The target was a RelE/ParE family toxin from a type II toxin-antitoxin system of Micrococcales.

Target sequence: MSALSWREHPAAREEYLDALAWYDDQEAGLGDRLGDDLDNGVDFIREWPDSAPLYRGRQRIPRLRRKGTDVFPYGIIYFVRDDEVIVVAYAHERRRPGYWRKRLKDL

Its binding site lay across helices and neighbouring strands, where many acidic side chains accompanied a patch of aromatic and aliphatic ones. The binder was a helical miniprotein of 71 residues.

Starting sequence: MKTELEIVEEALQKARQKFRIIKRFKNRLLTFGDPSSPEIIEDVAKAEAKLKKYQAEIKKLEAMKKKLEEQ

Structure prediction before any mutation:
């Protein structure tokens, strides 16, 4: 079984890093727990890239999907191109839906 | 008013946090990324440079803390 390679938009990278720091500032260790939750989601997506639901607001190109995290209130917004998982956002559930849409221009 | 020791301890805590987060980021690149990608290779090198910088800062702060505790 081979998992797909991964990359992410630079703004998604910043979201990940900022979120880990913020949660760790609230309680030591929470940053690592969020990181584990997000990384487990990425591993699942890399193994089963077509299993997560299509993102509402339906963009046919690219075909966007959303994988929710298990513990924290996040969704991983991604698509697949050339056998590569491309993460658009690590979206907190309280963020405005689709706030990341402009990032698609860079991908 | 914060003491000199308290200032050093806070700086040390912050530097250790930065080190851990960057270490996690580097490990993500190595685990999930395409190892032949020039972008991944460059990002790993940048992360390694930052880890060395924070490691050196942590060692300096630990030495300062030890010296202040001996007073």

All structures and outcomes were computed, not measured, with each mutation judged by the score of a predicted complex.

At the start, the binder's first helix supplied nearly the whole interface. Its K14, Q17, R20 and R24 met target aspartates, I21, F25, L29 and F32 made packing contacts, and R28 reached both acidic and aromatic groups. From the second helix, binder D43 paired with target R13. Each mutant was made from and compared with the working design, the best one so far.

K14R+R28Y scored far below the starting design and was not kept. Binder K14 had paired with target D25, while R28 had formed salt bridges with target E8 and D39 and hydrogen bonds with Y16 and Y90. The mutant could not be placed reliably on the target. Loss of the positive charge at position 28 was a plausible cause, although the two mutations were not separated.

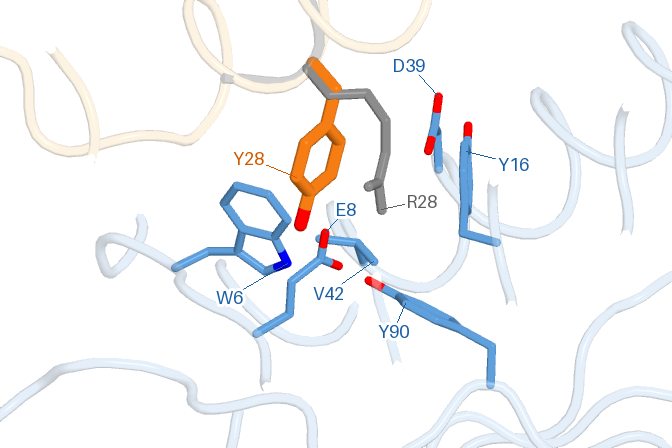
R28Y laid onto the earlier design's pose near target W6, E8, Y16 and D39, with the old side chain gray, the new one orange and target residues blue. The close-ups each come from a single predicted structure, whose polar contacts are dashed; a bond that most other predictions lack is treated as absent in the text.

For L29N+E42A the predicted effect was positive, and this mutant became the working design. Asparagine at binder position 29 rested against target W6 as leucine had, and position 42 made no lasting contact in either form. Binder R28 even lost its packing against target D39, so the contacts did not explain the gain.

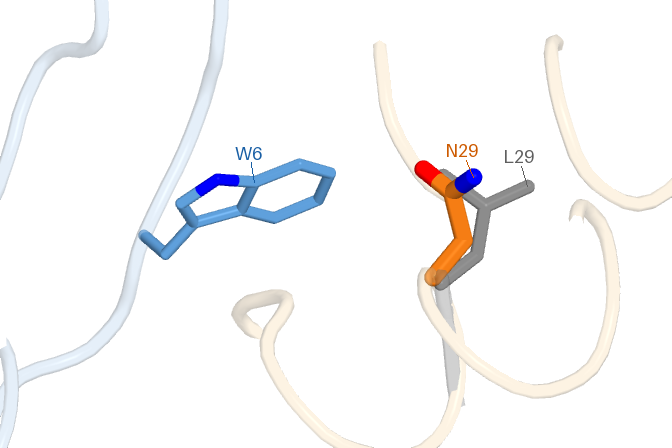
L29N beside target W6.

G33Y made the modelled interaction much weaker. The glycine, in the loop after the binder's first helix, had only grazed target S5 and W6. Tyrosine lay against target R7 and E8 and hydrogen-bonded to E8, but elsewhere binder R28 left target W6, and Q17 and R24 rearranged their hydrogen bonds. Glycine permits backbone shapes that other residues resist, so the new contacts may have come at the cost of a strained loop or a shifted helix.

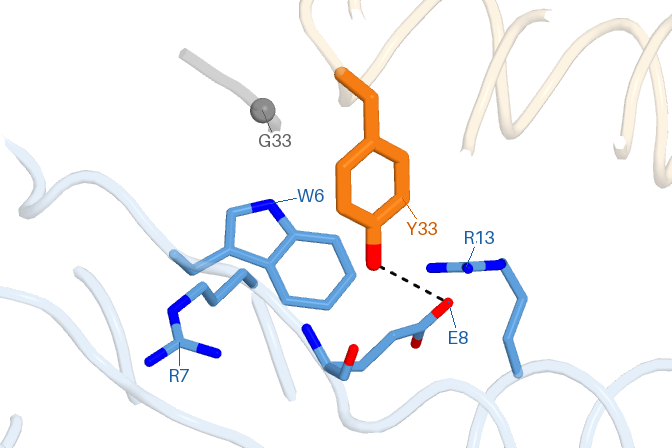
G33Y with target W6, R7, E8 and R13.

Q17T+D34F was far inferior by the score. Binder Q17 had touched target D24 and hydrogen-bonded to D25, whereas loop residue D34 had hardly met the target. No dependable binding geometry emerged for the mutant. Threonine is shorter than glutamine and less suited to a helix, but the new phenylalanine could also have been responsible.

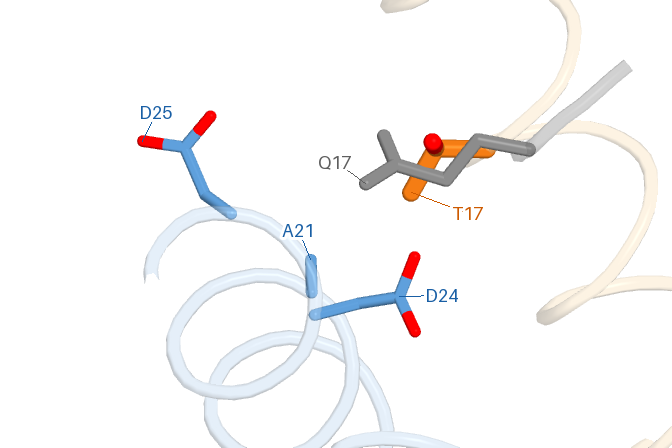
Q17T near target A21, D24 and D25.

I21P was predicted to be harmful. Within the binder's first helix, isoleucine had covered target L20 and A21, while proline merely brushed target L17. Binder K14 and Q17 also lost their links to target D25, and F25 came away from target L17. Proline lacks the backbone hydrogen that a helix needs, so it probably distorted the helix as well as removing nonpolar contact.

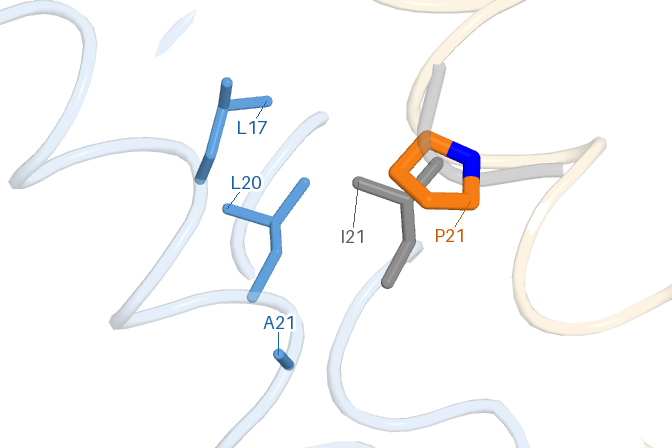
I21P among target L17, L20 and A21.

D43A, in the binder's second helix, was predicted to be harmless, but brought no gain and was not retained. Alanine gave up the salt bridge to target R13 and put nothing in its place, which suggested that this ion pair contributed little.

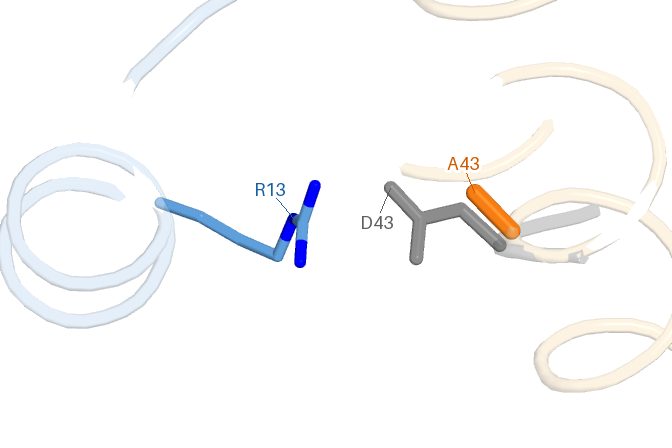
Binder D43A opposite target R13.

With R24Q+F25L, the predicted effect was strongly negative. Binder R24 had formed salt bridges with target D32, D36 and D39, whereas glutamine offered only hydrogen bonds to Y16 and D39. Leucine at binder position 25 kept the phenylalanine's partners, target R13 and L17. The likelier cause was therefore the removal of a cation from an acidic cluster, though neither mutation was tested alone.

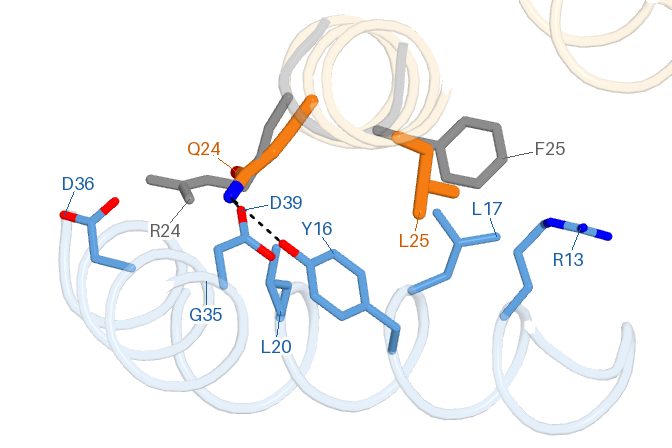
R24Q+F25L with target R13, Y16, L17, D36 and D39.

K14F+N29D scored about level with the working design, which stayed as it was. Phenylalanine at binder position 14 abandoned the salt bridge to target D25, while aspartate at position 29 exchanged contact with target W6 for a salt bridge to target R13. Several neighbouring contacts also shifted. The loss and the gain may have cancelled, or both may have been small.

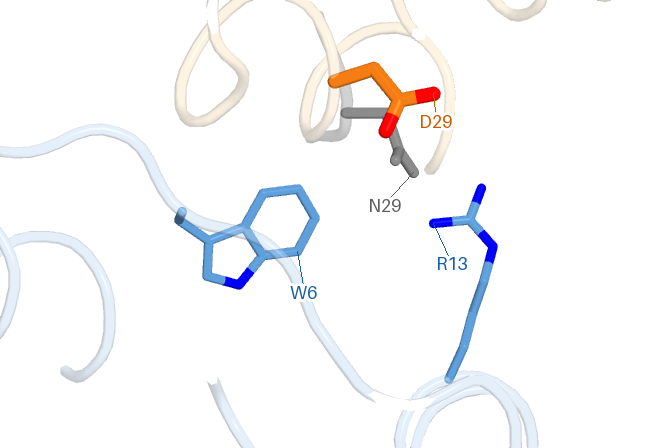
N29D near target W6 and R13.

The modelled interaction became far weaker with F32G+G33A+D43N. Binder F32, at the end of the first helix, had nestled among target W6, D39, V42, D43 and R46, with its backbone hydrogen-bonded to that of W6. The mutant had no convincing placement. Because binder D43 had already proved replaceable, suspicion fell on the missing aromatic ring and the altered loop glycine.

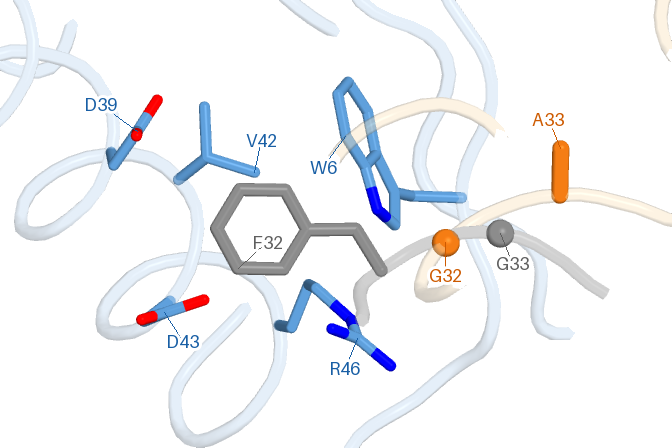
F32G+G33A with target W6, D39, V42, D43 and R46.

R28K was superior by the score and was carried forward. Like arginine, the binder's lysine lay along target W6 and Y16, paired with E8 and hydrogen-bonded to Y90. In this model it lacked the salt bridge to target D39 and the hydrogen bond to Y16. A slimmer cation may have fitted more easily beside the rings, but the contacts alone did not account for the improvement.

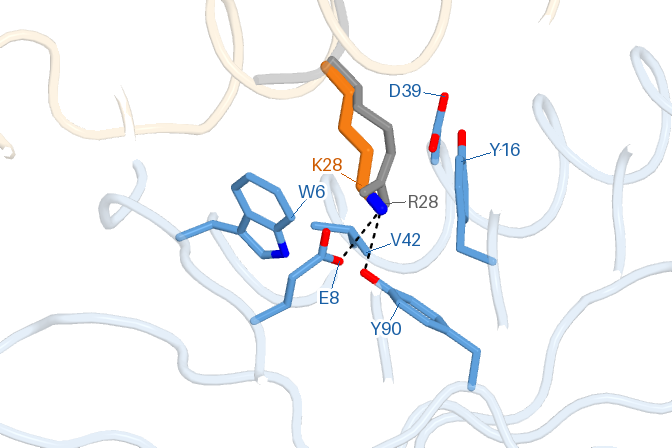
R28K among target W6, E8, Y16, D39 and Y90.

D34N left the modelled interaction essentially unchanged and was not adopted. Both forms of this binder loop residue only skimmed target S5 and W6, so its charge appeared to matter little.

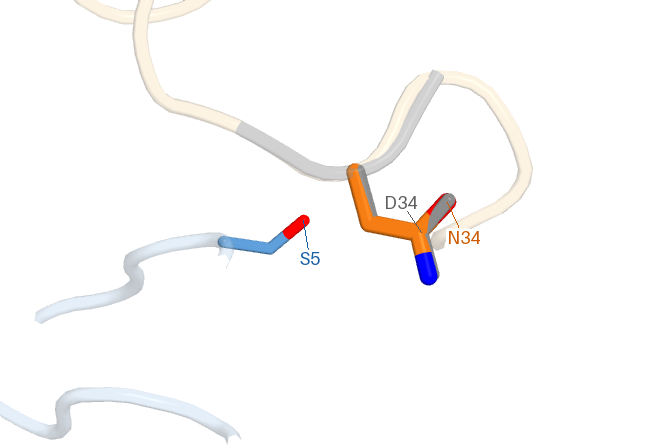
D34N beside target S5.

K28M scored below the working design. Methionine preserved the binder's packing against target W6 and Y16 and added V42, but lost the salt bridge to E8 and the hydrogen bond to Y90. Since the two side chains are similar in length, this single mutation suggested that the site favored a charged tip on a nonpolar stem.

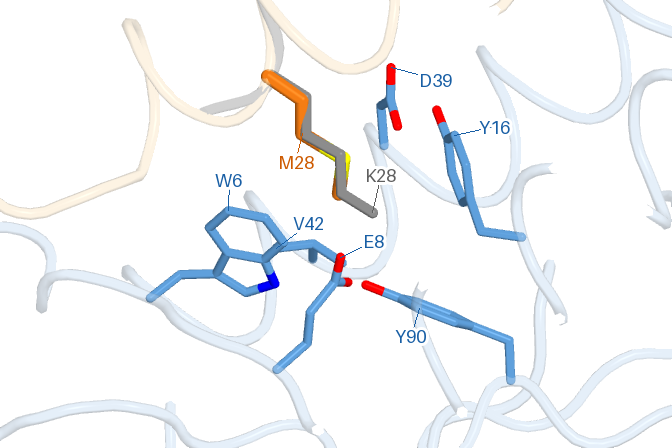
K28M among target W6, E8, Y16, V42 and Y90.

Q13R+F25Y+D43L was predicted to be helpful, and all three mutations entered the working design. Binder position 13, previously without a stable partner, gained a salt bridge to target D25. Tyrosine at position 25 kept the ring's contacts with target R13 and L17, added Y16 and hydrogen-bonded to E8. Leucine at position 43 leaned against target R13 in place of the former ion pair. Each change made chemical sense, and none could be credited separately.

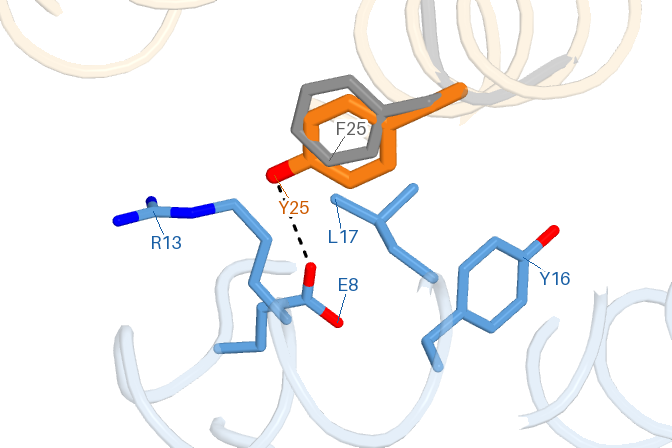
F25Y with target E8, R13, Y16 and L17.

For E9K+D34N+M64R the predicted effect was neutral, and the mutant was set aside. Binder positions 9 and 64, one in each helix, had no persistent target contact before or after, and position 34 remained marginal. Making the binder more positive away from the interface apparently did little, even against an acidic site.

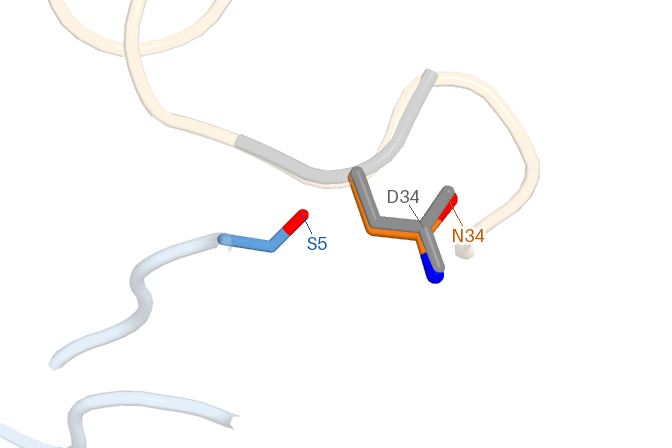
D34N next to target S5.

Q17Y scored far below the working design. The binder's glutamine had hydrogen-bonded to both D24 and D25 of the target. Tyrosine still touched target A21 and D24 but bonded instead to the backbone of L20, while binder K14 lost target D25 and I21 lost target A21. The ring was probably too bulky for a position where an amide could serve two carboxylates.

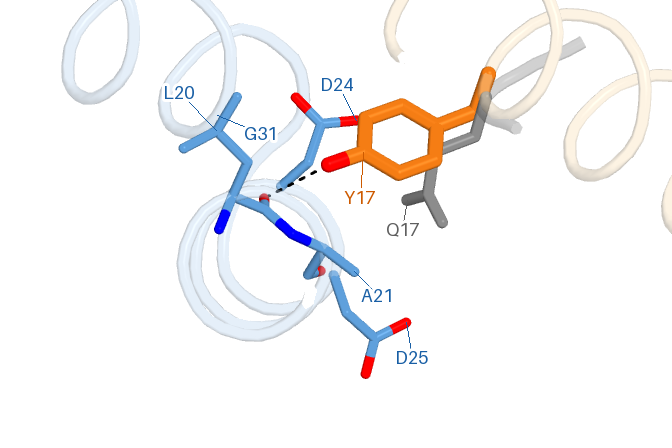
Q17Y near target L20, A21, D24 and D25.

K14Y+R20V+E39A was predicted to be very harmful. Binder K14 and R20 had paired with target D25 and D24, respectively, while binder E39 had scarcely reached target R7 and E8. No trustworthy complex was obtained for the mutant. An earlier mutant had tolerated an aromatic residue at position 14, so the loss of R20, or of both cations together, seemed the more likely cause.

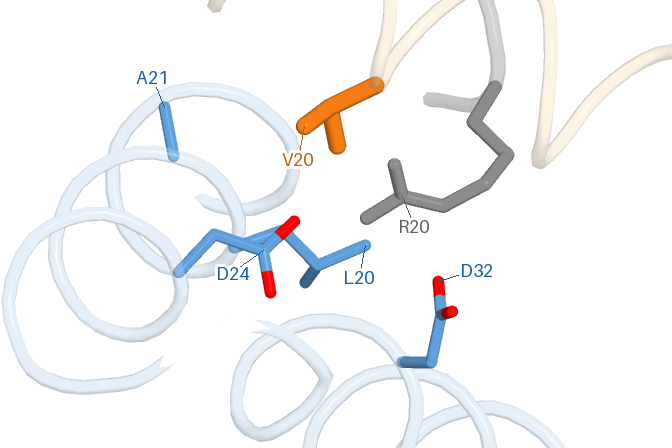
R20V with target L20, A21, D24 and D32.

D34N+K60I was neither superior nor inferior by the score and was not taken up. Binder position 34 again stayed at the fringe of target S5 and W6, and position 60, in the second helix, did not engage the target as either lysine or isoleucine.

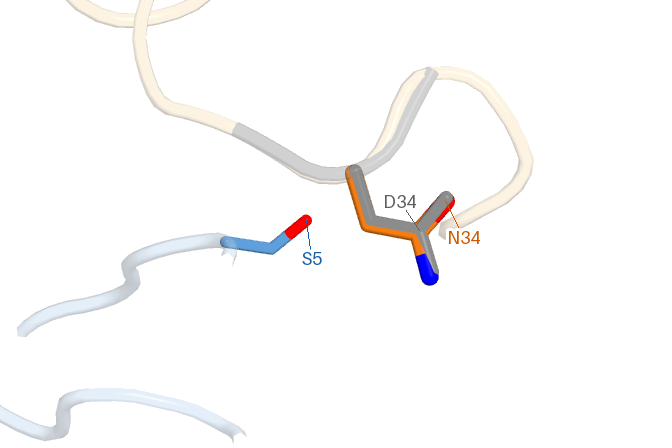
D34N alongside target S5.

Q17R+R20H weakened the modelled interaction. Arginine at binder position 17 replaced the hydrogen bonds to target D24 and D25 with a salt bridge to D25, and binder K14 lost its own bridge to that residue. Histidine at position 20 hydrogen-bonded to target D32 but did not keep the ion pair with D24. The positive charge may thus have moved from an aspartate that needed it to one already well served.

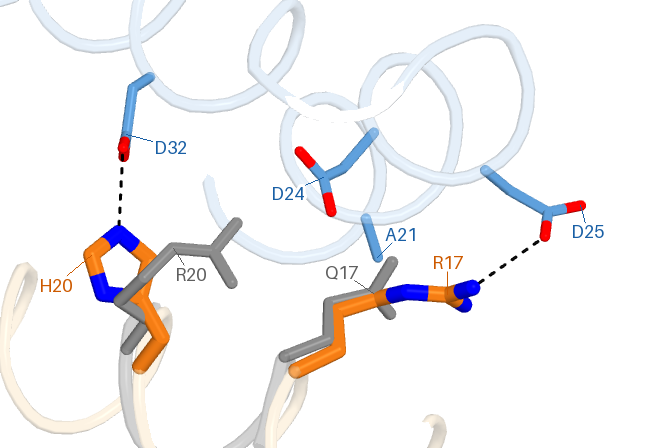
Q17R+R20H near target A21, D24, D25 and D32.

Y25I+F32S+D34N had a strongly negative predicted effect. Isoleucine at binder position 25 still met target R13, Y16 and L17 but could not hydrogen-bond to E8. Serine at position 32 kept the backbone bond to target W6 and added hydrogen bonds to W6 and R46, yet no longer covered target D39, V42 and D43. As D34N alone had been neutral, the loss of one or both aromatic side chains was the probable cause.

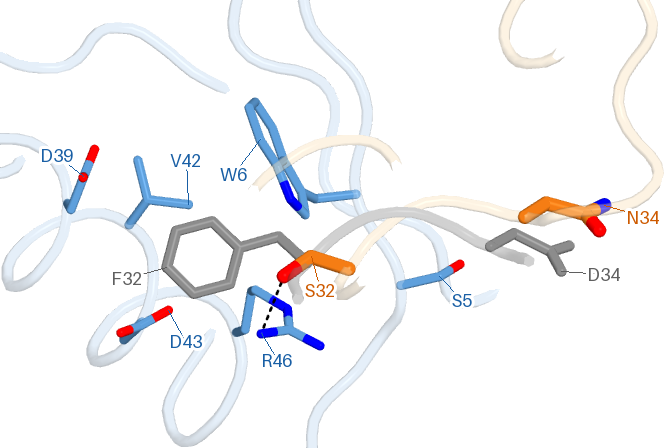
F32S+D34N with target S5, W6, D39, V42, D43 and R46.

The best design overall was the one produced by Q13R+F25Y+D43L, which also carried L29N, E42A and R28K. It scored far above the start, and its interface was predicted with confidence.

Final sequence: MKTELEIVEEALRKARQKFRIIKRYKNKNLTFGDPSSPEIIALVAKAEAKLKKYQAEIKKLEAMKKKLEEQ

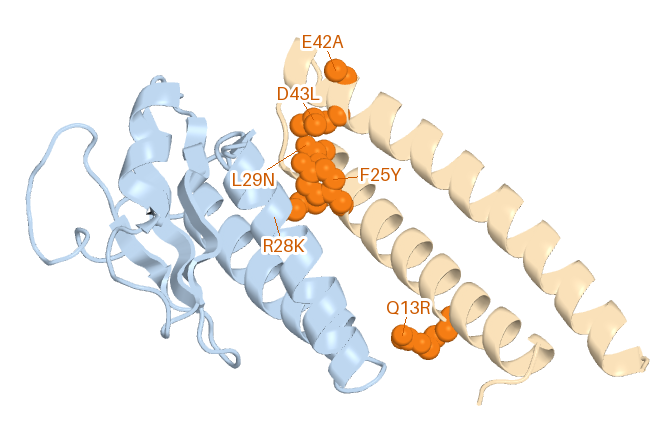
The final complex, with the target pale blue, the binder pale orange and the side chains that differ from the start as orange spheres.

Taken together, the predictions favored an unbroken binder helix that presented cations to the target's acidic residues and rings to its less polar patches. In the best design, binder R13 and K14 shared target D25, R20 paired with target D24, and R24 sat among target D32, D36 and D39. A glutamine at binder position 17 linked target D24 and D25, and an isoleucine at position 21 covered target L20 and A21. At position 28, lysine was preferred to both arginine and methionine, with its chain against target W6 and Y16 and, in the final model, its charge reaching E8 and D39. The favored aromatic residues were tyrosine at position 25, which combined packing with a hydrogen bond to target E8, and phenylalanine at position 32, beside target W6 and V42 and followed by a loop glycine.

The predictions disfavored proline within the binding helix, tyrosine at binder position 17 or 33, and a neutral side chain at position 28. Every mutant that replaced binder R20, R24 or F32 also scored lower, although each carried other mutations too. Binder position 43 was tolerant, and extra positive charge away from the site brought no predicted benefit. New contacts were no guarantee of a better score, particularly when they displaced those already made along the helix.